Covering a protein surface strips water from its nonpolar and charged groups alike, which is welcome for the former and costly for the latter. The site on this OsmC family protein from Bacteroidota posed both sides of that problem, with greasy side chains set among arginines and lysines on helices beside the N-terminus. All structures and binding effects described here were computed, and none was measured.

The target sequence: MSTSIQAHIGRETFTTAIRTAEHTLVADEAKAAGGGGRGFTPHELLAAALGGCTNITLRMYADRKQWPLEAVDTQVEVEHGETFDTTHIKRTIRLTGPLSGEQRERLLQIAGRCPIHRTLAGQTDIRTELLPD

The starting binder, 85 residues long: GEDSPEYKEALKKRAKKAVKAFMKSDEVKSYFGNDLSAFSYFLLFIEDALDRGEEDELKSVVKDGISGGKSEEQQEKIYEIIESV

Here is the predicted structure of the unmutated complex.
């Protein structure tokens, strides 16, 4: 089982169309970096994946527990660490609703278990193939 | 007792073993339409319930998982795997 996307860029710097079977979005770079500024940057898309996964996971968990979670607001910051291969990610979460302290603590722990968190914090295997002409 | 660090550590170890067993079961994966996200959320909620020893939550996750209700036969298979570890 897998998830698949397709990304395409032509000569226009650096607008990239990204699509699944049912959805499309645009990636680019900021104008200050020579891009078109027409979409999220790749680093922003990485942060968005973690933020979205966090919100969805907490919503699902609270709903299953029938806990009164009204809203989740997640901020994600991505920075280079001490080396180019090291990344520091800071995530801050606001939980809105009449939740107990214990419920809030549990939701924080569950955020650390969301699938994208585990992917980013674990080891990955990236294999690359160049298709023939 | 059941609140001891040793007992809680044993629950965590069984929860991890159960997740590994589910990762190897094509049958259980098929219960989620082979959808990567649905299966991943199932693994998360099962591990959490097992890790905390929350039997009512475990029953709820097994029955009503992320992708809708499971048949009695599907629930029995999931429990069979949990009991095997």
């Amino acid at each position: 089982m897998s998830t698949s996307i397709q990304a395409h860029i032509g000569r226009e710097t650096f607008t990239t169309a990204i699509r699944t079977a049912e959805h499309t979005l645009v990636a680019d770079e900021a104008k200050a970096a020579g891009g078109g500024g027409r979409g999220f940057t790749p680093h922003e898309l990485l942060a968005a994946a973690l933020g979205g996964c966090t919100n969805i996971t907490l919503r699902m968990y609270a709903d299953r527990k029938q806990w009164p979670l009204e809203a989740v607001d997640t901020q994600v910051e991505v920075e280079h660490g001490e080396t180019f291969d090291t990344t520091h990610i800071k995530r801050t979460i606001r939980l809105t609703g009449p939740l107990s302290g214990e419920q809030r603590e549990r939701l924080l722990q569950i955020a650390g278990r969301c699938p994208i968190h585990r992917t980013l914090a674990g080891q990955t295997d990236i294999r690359t193939e160049l298709l023939p002409d | 007792g059941e609140d001891s660090p040793e007992y809680k550590e044993a629950l965590k170890k069984r929860a991890k073993k159960a997740v590994k067993a589910f990762m190897k079961s094509d049958e259980v994966k098929s219960y989620f339409g082979n959808d990567l996200s649905a299966f991943s959320y199932f693994l998360l909620f099962i591990e959490d319930a097992l890790d905390r020893g929350e039997e009512d939550e475990l029953k709820s996750v097994v029955k009503d998982g992320i992708s809708g209700g499971k048949s009695e036969e599907q629930q029995e298979k999931i429990y069979e795997i949990i009991e095997s570890v």

The binder met the target mainly through its helix 3, helped by helix 4 and nearby loops. Each variant was compared with the parent, the best design up to that point. Below, mutated residues always belong to the binder, and the partners they touch belong to the target.

The first variant combined Y41H, D48L and S60K. In helix 3, Tyr41 had rested on Thr57, Met60 and Pro115, while Asp48 touched Ile110, hydrogen-bonded to Tyr61 and paired with Arg113. Ser60, in helix 4, hydrogen-bonded to Arg64. The variant ranked worse. It could not be placed reliably on the target, so any explanation is tentative, but lysine near Arg64 may have been repelled.

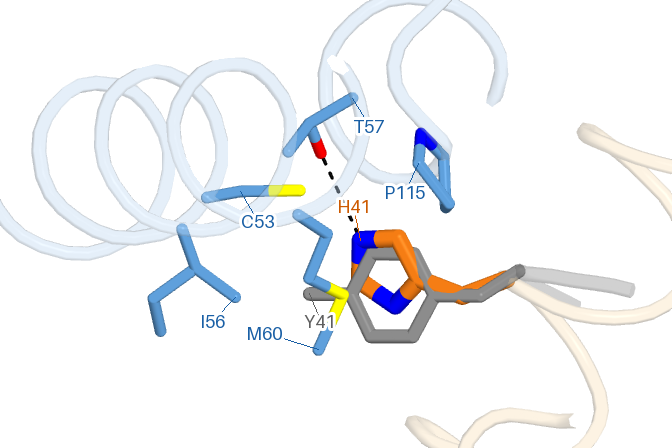
Y41H beside the target's Thr57, Met60 and Pro115, with the old side chain gray, the new one orange and target residues blue. Here and below, any dashes link polar atoms that lie close in one sampled model; only those that persist from model to model count as bonds in the text.

F39L, S40Y and E54F altered the contacts of Phe39 with Met1, Ser40 with Pro115, and the loop residue Glu54 with Lys65 and Arg106. Predicted binding was much weaker. No dependable complex emerged; a bulky ring at position 40 and the lost acid were both plausible causes.

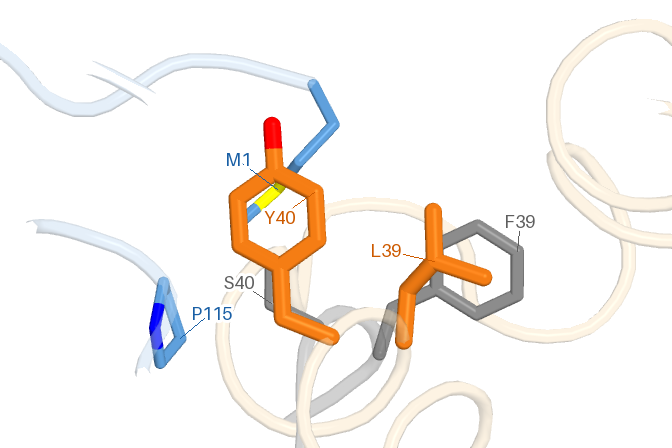
S40Y and F39L near the target's Pro115 and Met1.

Asn34 lay in a loop against Met1, and Glu47 in helix 3 formed a salt bridge with Arg118. N34A and E47K changed them, while E54D shortened the acid facing Lys65 and Arg106. The variant ranked far lower, with its position unresolved. Reversing a charge beside an arginine was a likely liability.

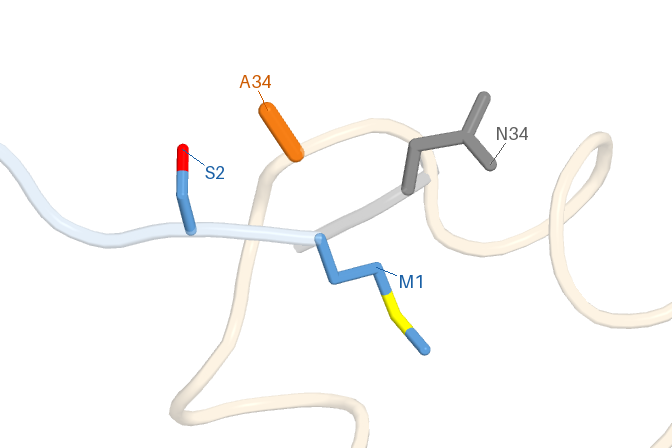
N34A beside the target's Met1 and Ser2.

L44R, F45I and D51E all fell in helix 3, where Leu44 lay along Arg113, Phe45 covered Met60, Tyr61 and Arg64, and Asp51 paired with Arg113. The predicted effect was strongly negative. The binding geometry was uncertain, though the mutations plausibly set arginine against arginine and shrank a broad nonpolar contact.

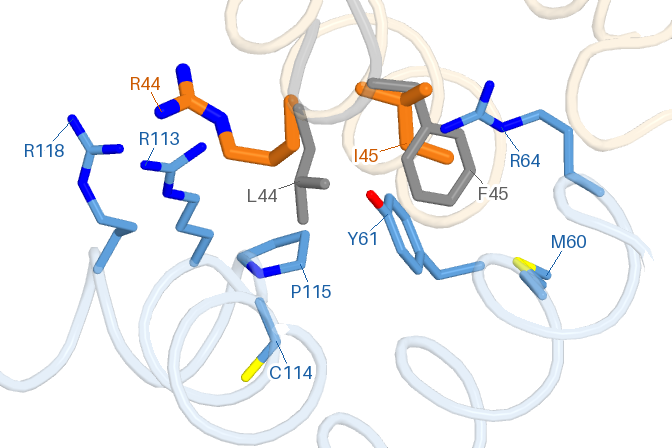
L44R and F45I among the target's Met60, Tyr61, Arg64 and Arg113.

Next came D35E, in a loop that only grazed Met1, with L44Y and E47S at the residues touching Arg113 and Arg118. Together they were expected to reduce affinity greatly. No trustworthy arrangement was found, but serine could not have supplied the charge that Arg118 had paired with.

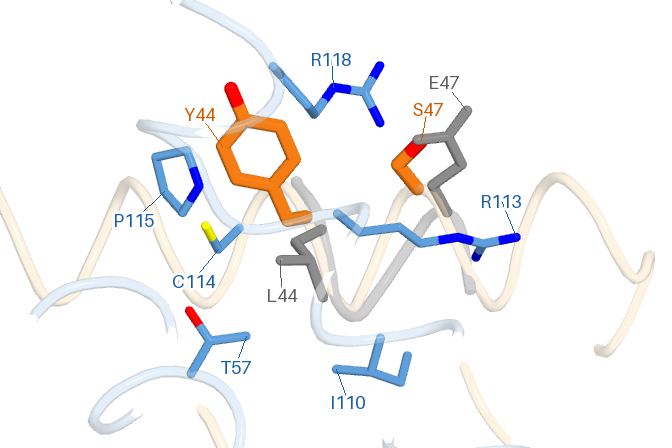
L44Y and E47S near the target's Arg113 and Arg118.

Y41F removed the hydroxyl from the ring over Thr57, Met60 and Pro115, while E47M and E54N neutralized the partners of Arg118 and of Lys65 and Arg106. This variant ranked far worse. Its contacts could not be established, although losing acids against so basic a surface offered a reasonable explanation.

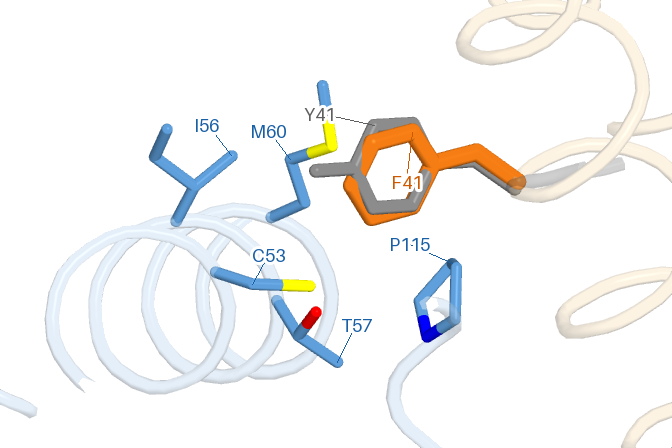
Y41F beside the target's Thr57, Met60 and Pro115.

Y41F was also tried with L44Q and F45M, changing the central residues that spanned Thr57, Met60, Tyr61, Arg64, Arg113 and Pro115. Predicted binding was far weaker, and the placement was doubtful. No charge had changed, which suggested that the shape and polarity of this core mattered too.

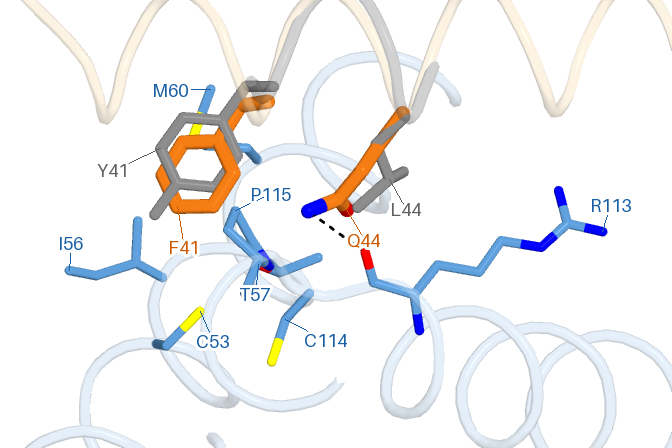
Y41F and L44Q near the target's Thr57, Met60, Arg113 and Pro115.

N34E and F39M replaced residues that touched Met1, and L44G deleted the side chain lying on Arg113. The variant ranked lower. It gave no reliable structure, but glycine both gives up packing and tends to loosen a helix.

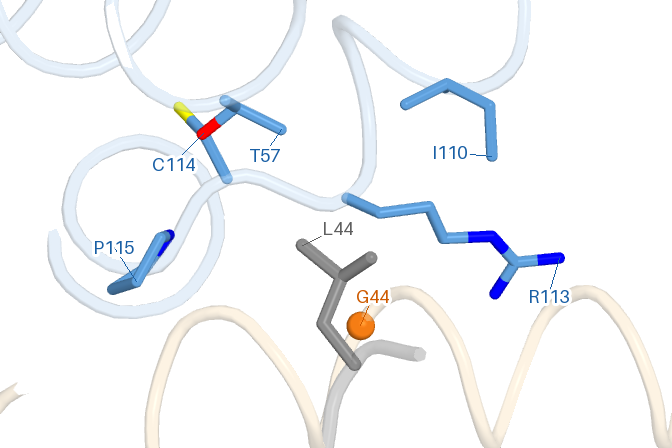
L44G near the target's Ile110, Arg113 and Pro115.

N34D and S40D put acids at the positions touching Met1 and Pro115, while E57F removed the helix 4 glutamate paired with Arg64. A large loss of affinity was expected. With the complex unresolved, one could only suspect the broken salt bridge or the cost of holding a charge against proline.

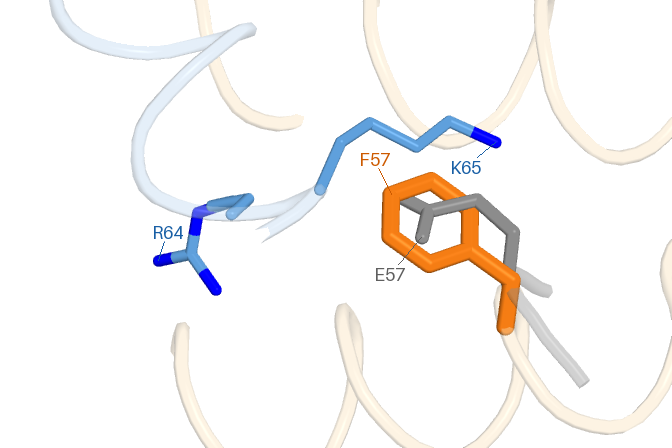
E57F beside the target's Arg64 and Lys65.

F45R replaced the ring over Met60, Tyr61 and Arg64. With it, D48E lengthened the acid at Tyr61 and Arg113, and E57D shortened the one at Arg64. The variant ranked far worse and had no well-defined fit. Arginine was probably ill suited to a nonpolar patch edged with positive charge.

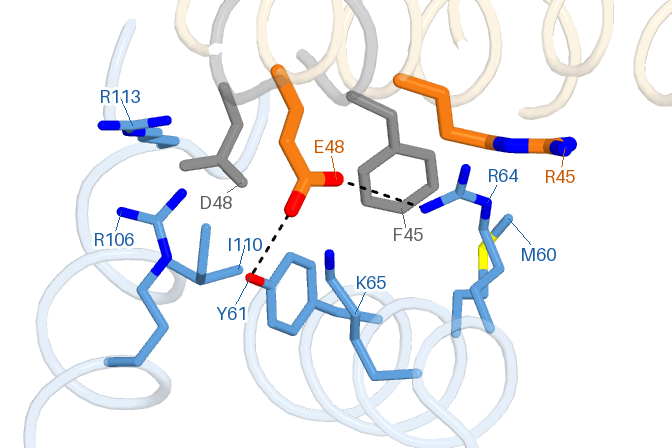
D48E and F45R among the target's Met60, Tyr61, Arg64 and Arg113.

L36R, Y41L and I66L changed Leu36, which touched Met1 and Ser2, the Tyr41 ring over Thr57, Met60 and Pro115, and the loop residue Ile66 on Met60. The predicted effect was negative. Arg36 stayed on Met1 and hydrogen-bonded to Thr3, but Leu41 reached only Met60, and Leu66 moved to Arg64. The binder's Phe45 also left Met60, so thinner coverage of this patch may have outweighed new contacts elsewhere.

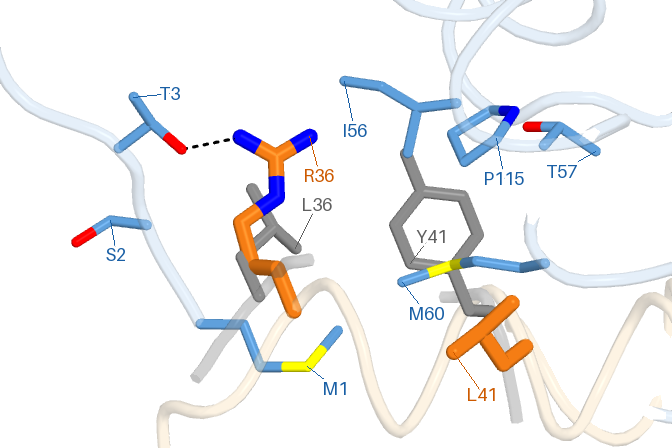
Y41L and L36R near the target's Met1, Thr3, Thr57, Met60 and Pro115.

E54Q neutralized the partner of Lys65 and Arg106, S60G removed a hydroxyl bonded to Arg64, and G65Y enlarged a loop residue that skimmed Arg64. The variant ranked about the same. Gln54 and Tyr65 made only faint contacts, and Gly60 kept a backbone hydrogen bond to Arg64. The binder's Asp48 switched from Arg113 to Lys65 and its Asp51 picked up Arg106, so neighboring acids apparently compensated.

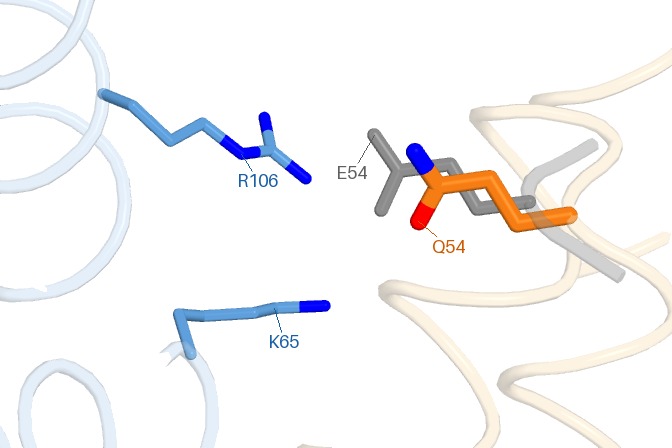
E54Q beside the target's Lys65 and Arg106.

F39W enlarged the ring on Met1, while E57K and S60I replaced helix 4 residues that held Arg64 by a salt bridge and hydrogen bonding. Predicted binding was much weaker. The binder had no credible placement, perhaps because Arg64 would now face a like charge and a side chain unable to hydrogen-bond.

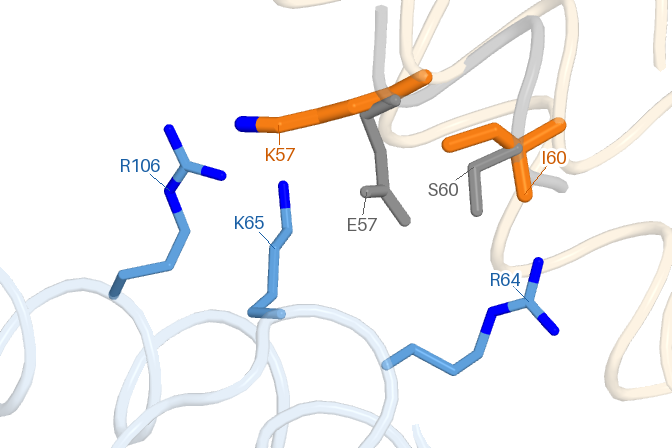
E57K and S60I near the target's Arg64 and Lys65.

Y41M, at the Thr57, Met60 and Pro115 patch, came with R52Q and K70D. Arg52, in helix 3, had hydrogen-bonded to Gln109 but sat close to the like-charged Arg106, and Lys70 had no lasting contact. Predicted binding was essentially unchanged. Met41 covered the same patch, suggesting that a ring was not essential. Gln52 touched Arg106 without repulsion, but the binder's Glu54 lost its bridge to that arginine, possibly cancelling the benefit.

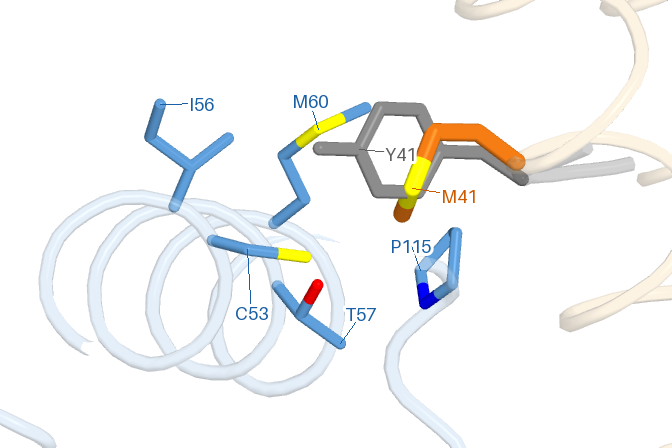
Y41M beside the target's Thr57, Met60 and Pro115.

D48L, R52E and E54D were then combined. Asp48 had touched Tyr61, Ile110 and Arg113, Arg52 had faced Arg106, and Glu54 had bridged Lys65 and Arg106. This variant ranked far better and became the parent. Leu48 lay on Tyr61 and Ile110, Glu52 hydrogen-bonded to Tyr61 and paired with Lys65 and Arg106, and Asp54 kept Lys65. The binder's Glu47 gained a bridge to Arg113, and its Tyr41 a hydrogen bond to Thr57.

Repulsion had seemingly become attraction, while neighboring acids took over the polar duties of Asp48. D48L and E54D had each appeared in a losing variant, which made R52E an appealing explanation, but no variant isolated it.

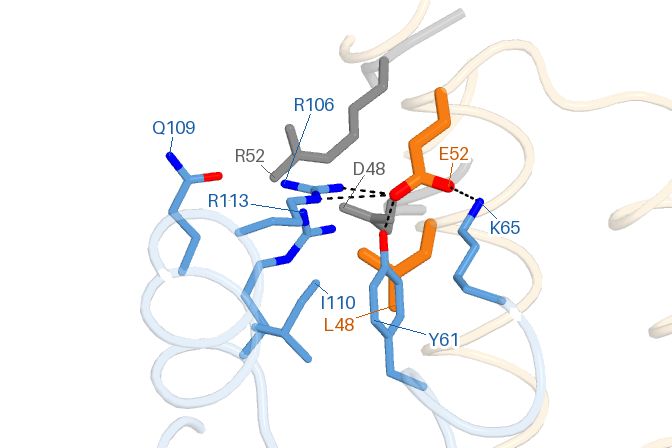
D48L and R52E among the target's Tyr61, Lys65, Arg106, Ile110 and Arg113.

On this new parent, F39M changed the ring on Met1, Y41K the tyrosine covering Ile56, Thr57, Met60 and Pro115, and D51S an acid paired with Arg113. The predicted effect was strongly negative. Met39 still touched Met1, but Lys41 retained only Met60 and Ser51 made no consistent contact. Lost packing and a lost salt bridge probably both contributed.

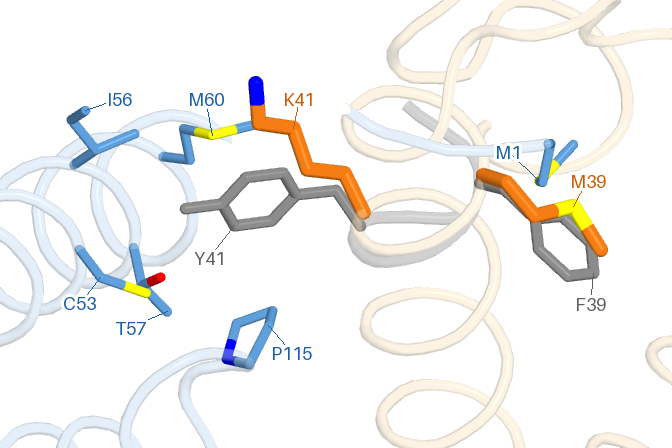
Y41K and F39M near the target's Met1, Ile56, Thr57, Met60 and Pro115.

F45D put an acid in place of the ring over Met60, Tyr61 and Arg64, while E52F and D54N neutralized the residues serving Lys65 and Arg106. The variant ranked far lower. Asp45 paired with Arg64, but the binder's Glu57 and Asp64 lost their bridges to it. Phe52 lay against Arg106, Ile110 and Arg113, and Asn54 had no stable partner. The new contacts apparently could not repay the dismantled charge network.

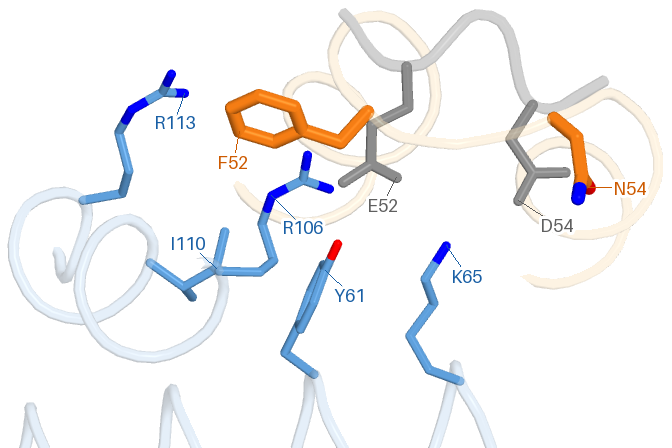
E52F and D54N near the target's Tyr61, Lys65, Arg106 and Arg113.

E2K changed a loop residue with no regular target contact, S40V the serine on Pro115, and D51E the acid paired with Arg113. The set was expected to enhance affinity and was carried forward. Val40 and Glu51 kept the same partners and Lys2 gained none, so the contacts did not explain the gain. Valine may simply have suited the nonpolar proline ring better.

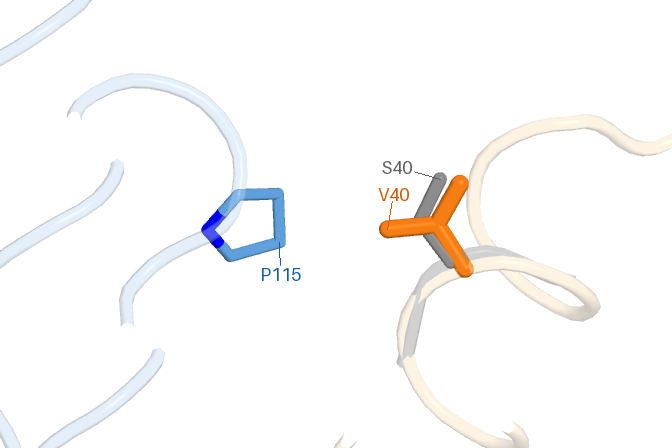
S40V beside the target's Pro115.

D35M and V61E changed residues that now only brushed Met1 and Arg64, respectively, and V40Y enlarged the valine on Pro115. The variant ranked far worse than its parent. Met35 remained marginal, Glu61 paired with Arg64, and Tyr40 still touched Pro115. However, the binder's Tyr41 lost Thr57 and its Asn34 lost Met1. Both variants with Tyr40 fared badly, consistent with a large ring displacing its neighbors.

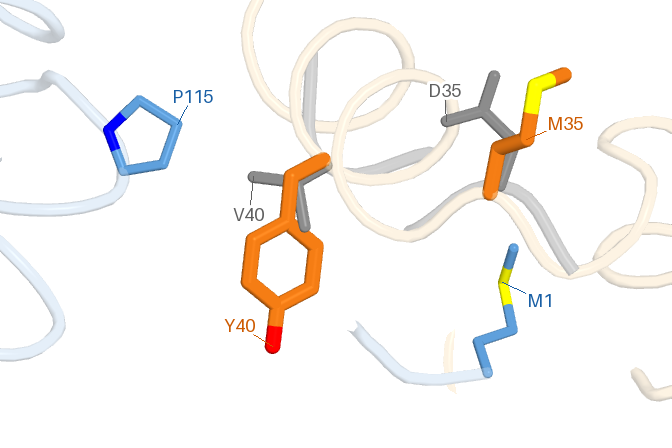
V40Y and D35M near the target's Pro115 and Met1.

The best design overall carried D48L, R52E and E54D together with E2K, S40V and D51E. It ranked far better than the start, and its interface was predicted with confidence.

Its sequence: GKDSPEYKEALKKRAKKAVKAFMKSDEVKSYFGNDLSAFVYFLLFIELALEEGDEDELKSVVKDGISGGKSEEQQEKIYEIIESV

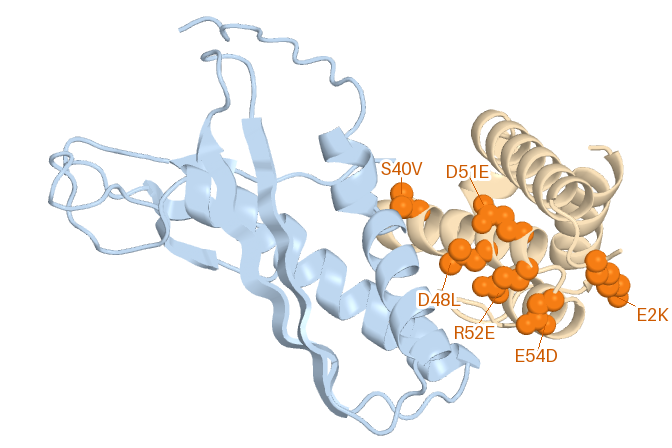
The final complex, with the target pale blue, the binder pale orange and side chains that differ from the start as orange spheres.

The predictions favored a nonpolar core bordered by acids, with the caution that mutations were always tested in groups. In the binder's helix 3, that meant a compact Val40 on Pro115, tyrosine or possibly methionine at 41 over Thr57 and Met60, Leu44 along Arg113, Phe45 across Met60 and Tyr61, and Leu48 on Tyr61 and Ile110. The binder's Asn34, Leu36 and Phe39 covered the target's N-terminus. Around the core, binder acids at 47 and 51 met Arg113, with 47 also reaching Arg118, while 52 met Lys65 and Arg106, 54 met Lys65, and 57 met Arg64. The predictions argued against positive charges facing this basic rim, removing its acidic partners without replacement, a bulky ring at binder position 40, and charged or much smaller residues at 41, 44 and 45.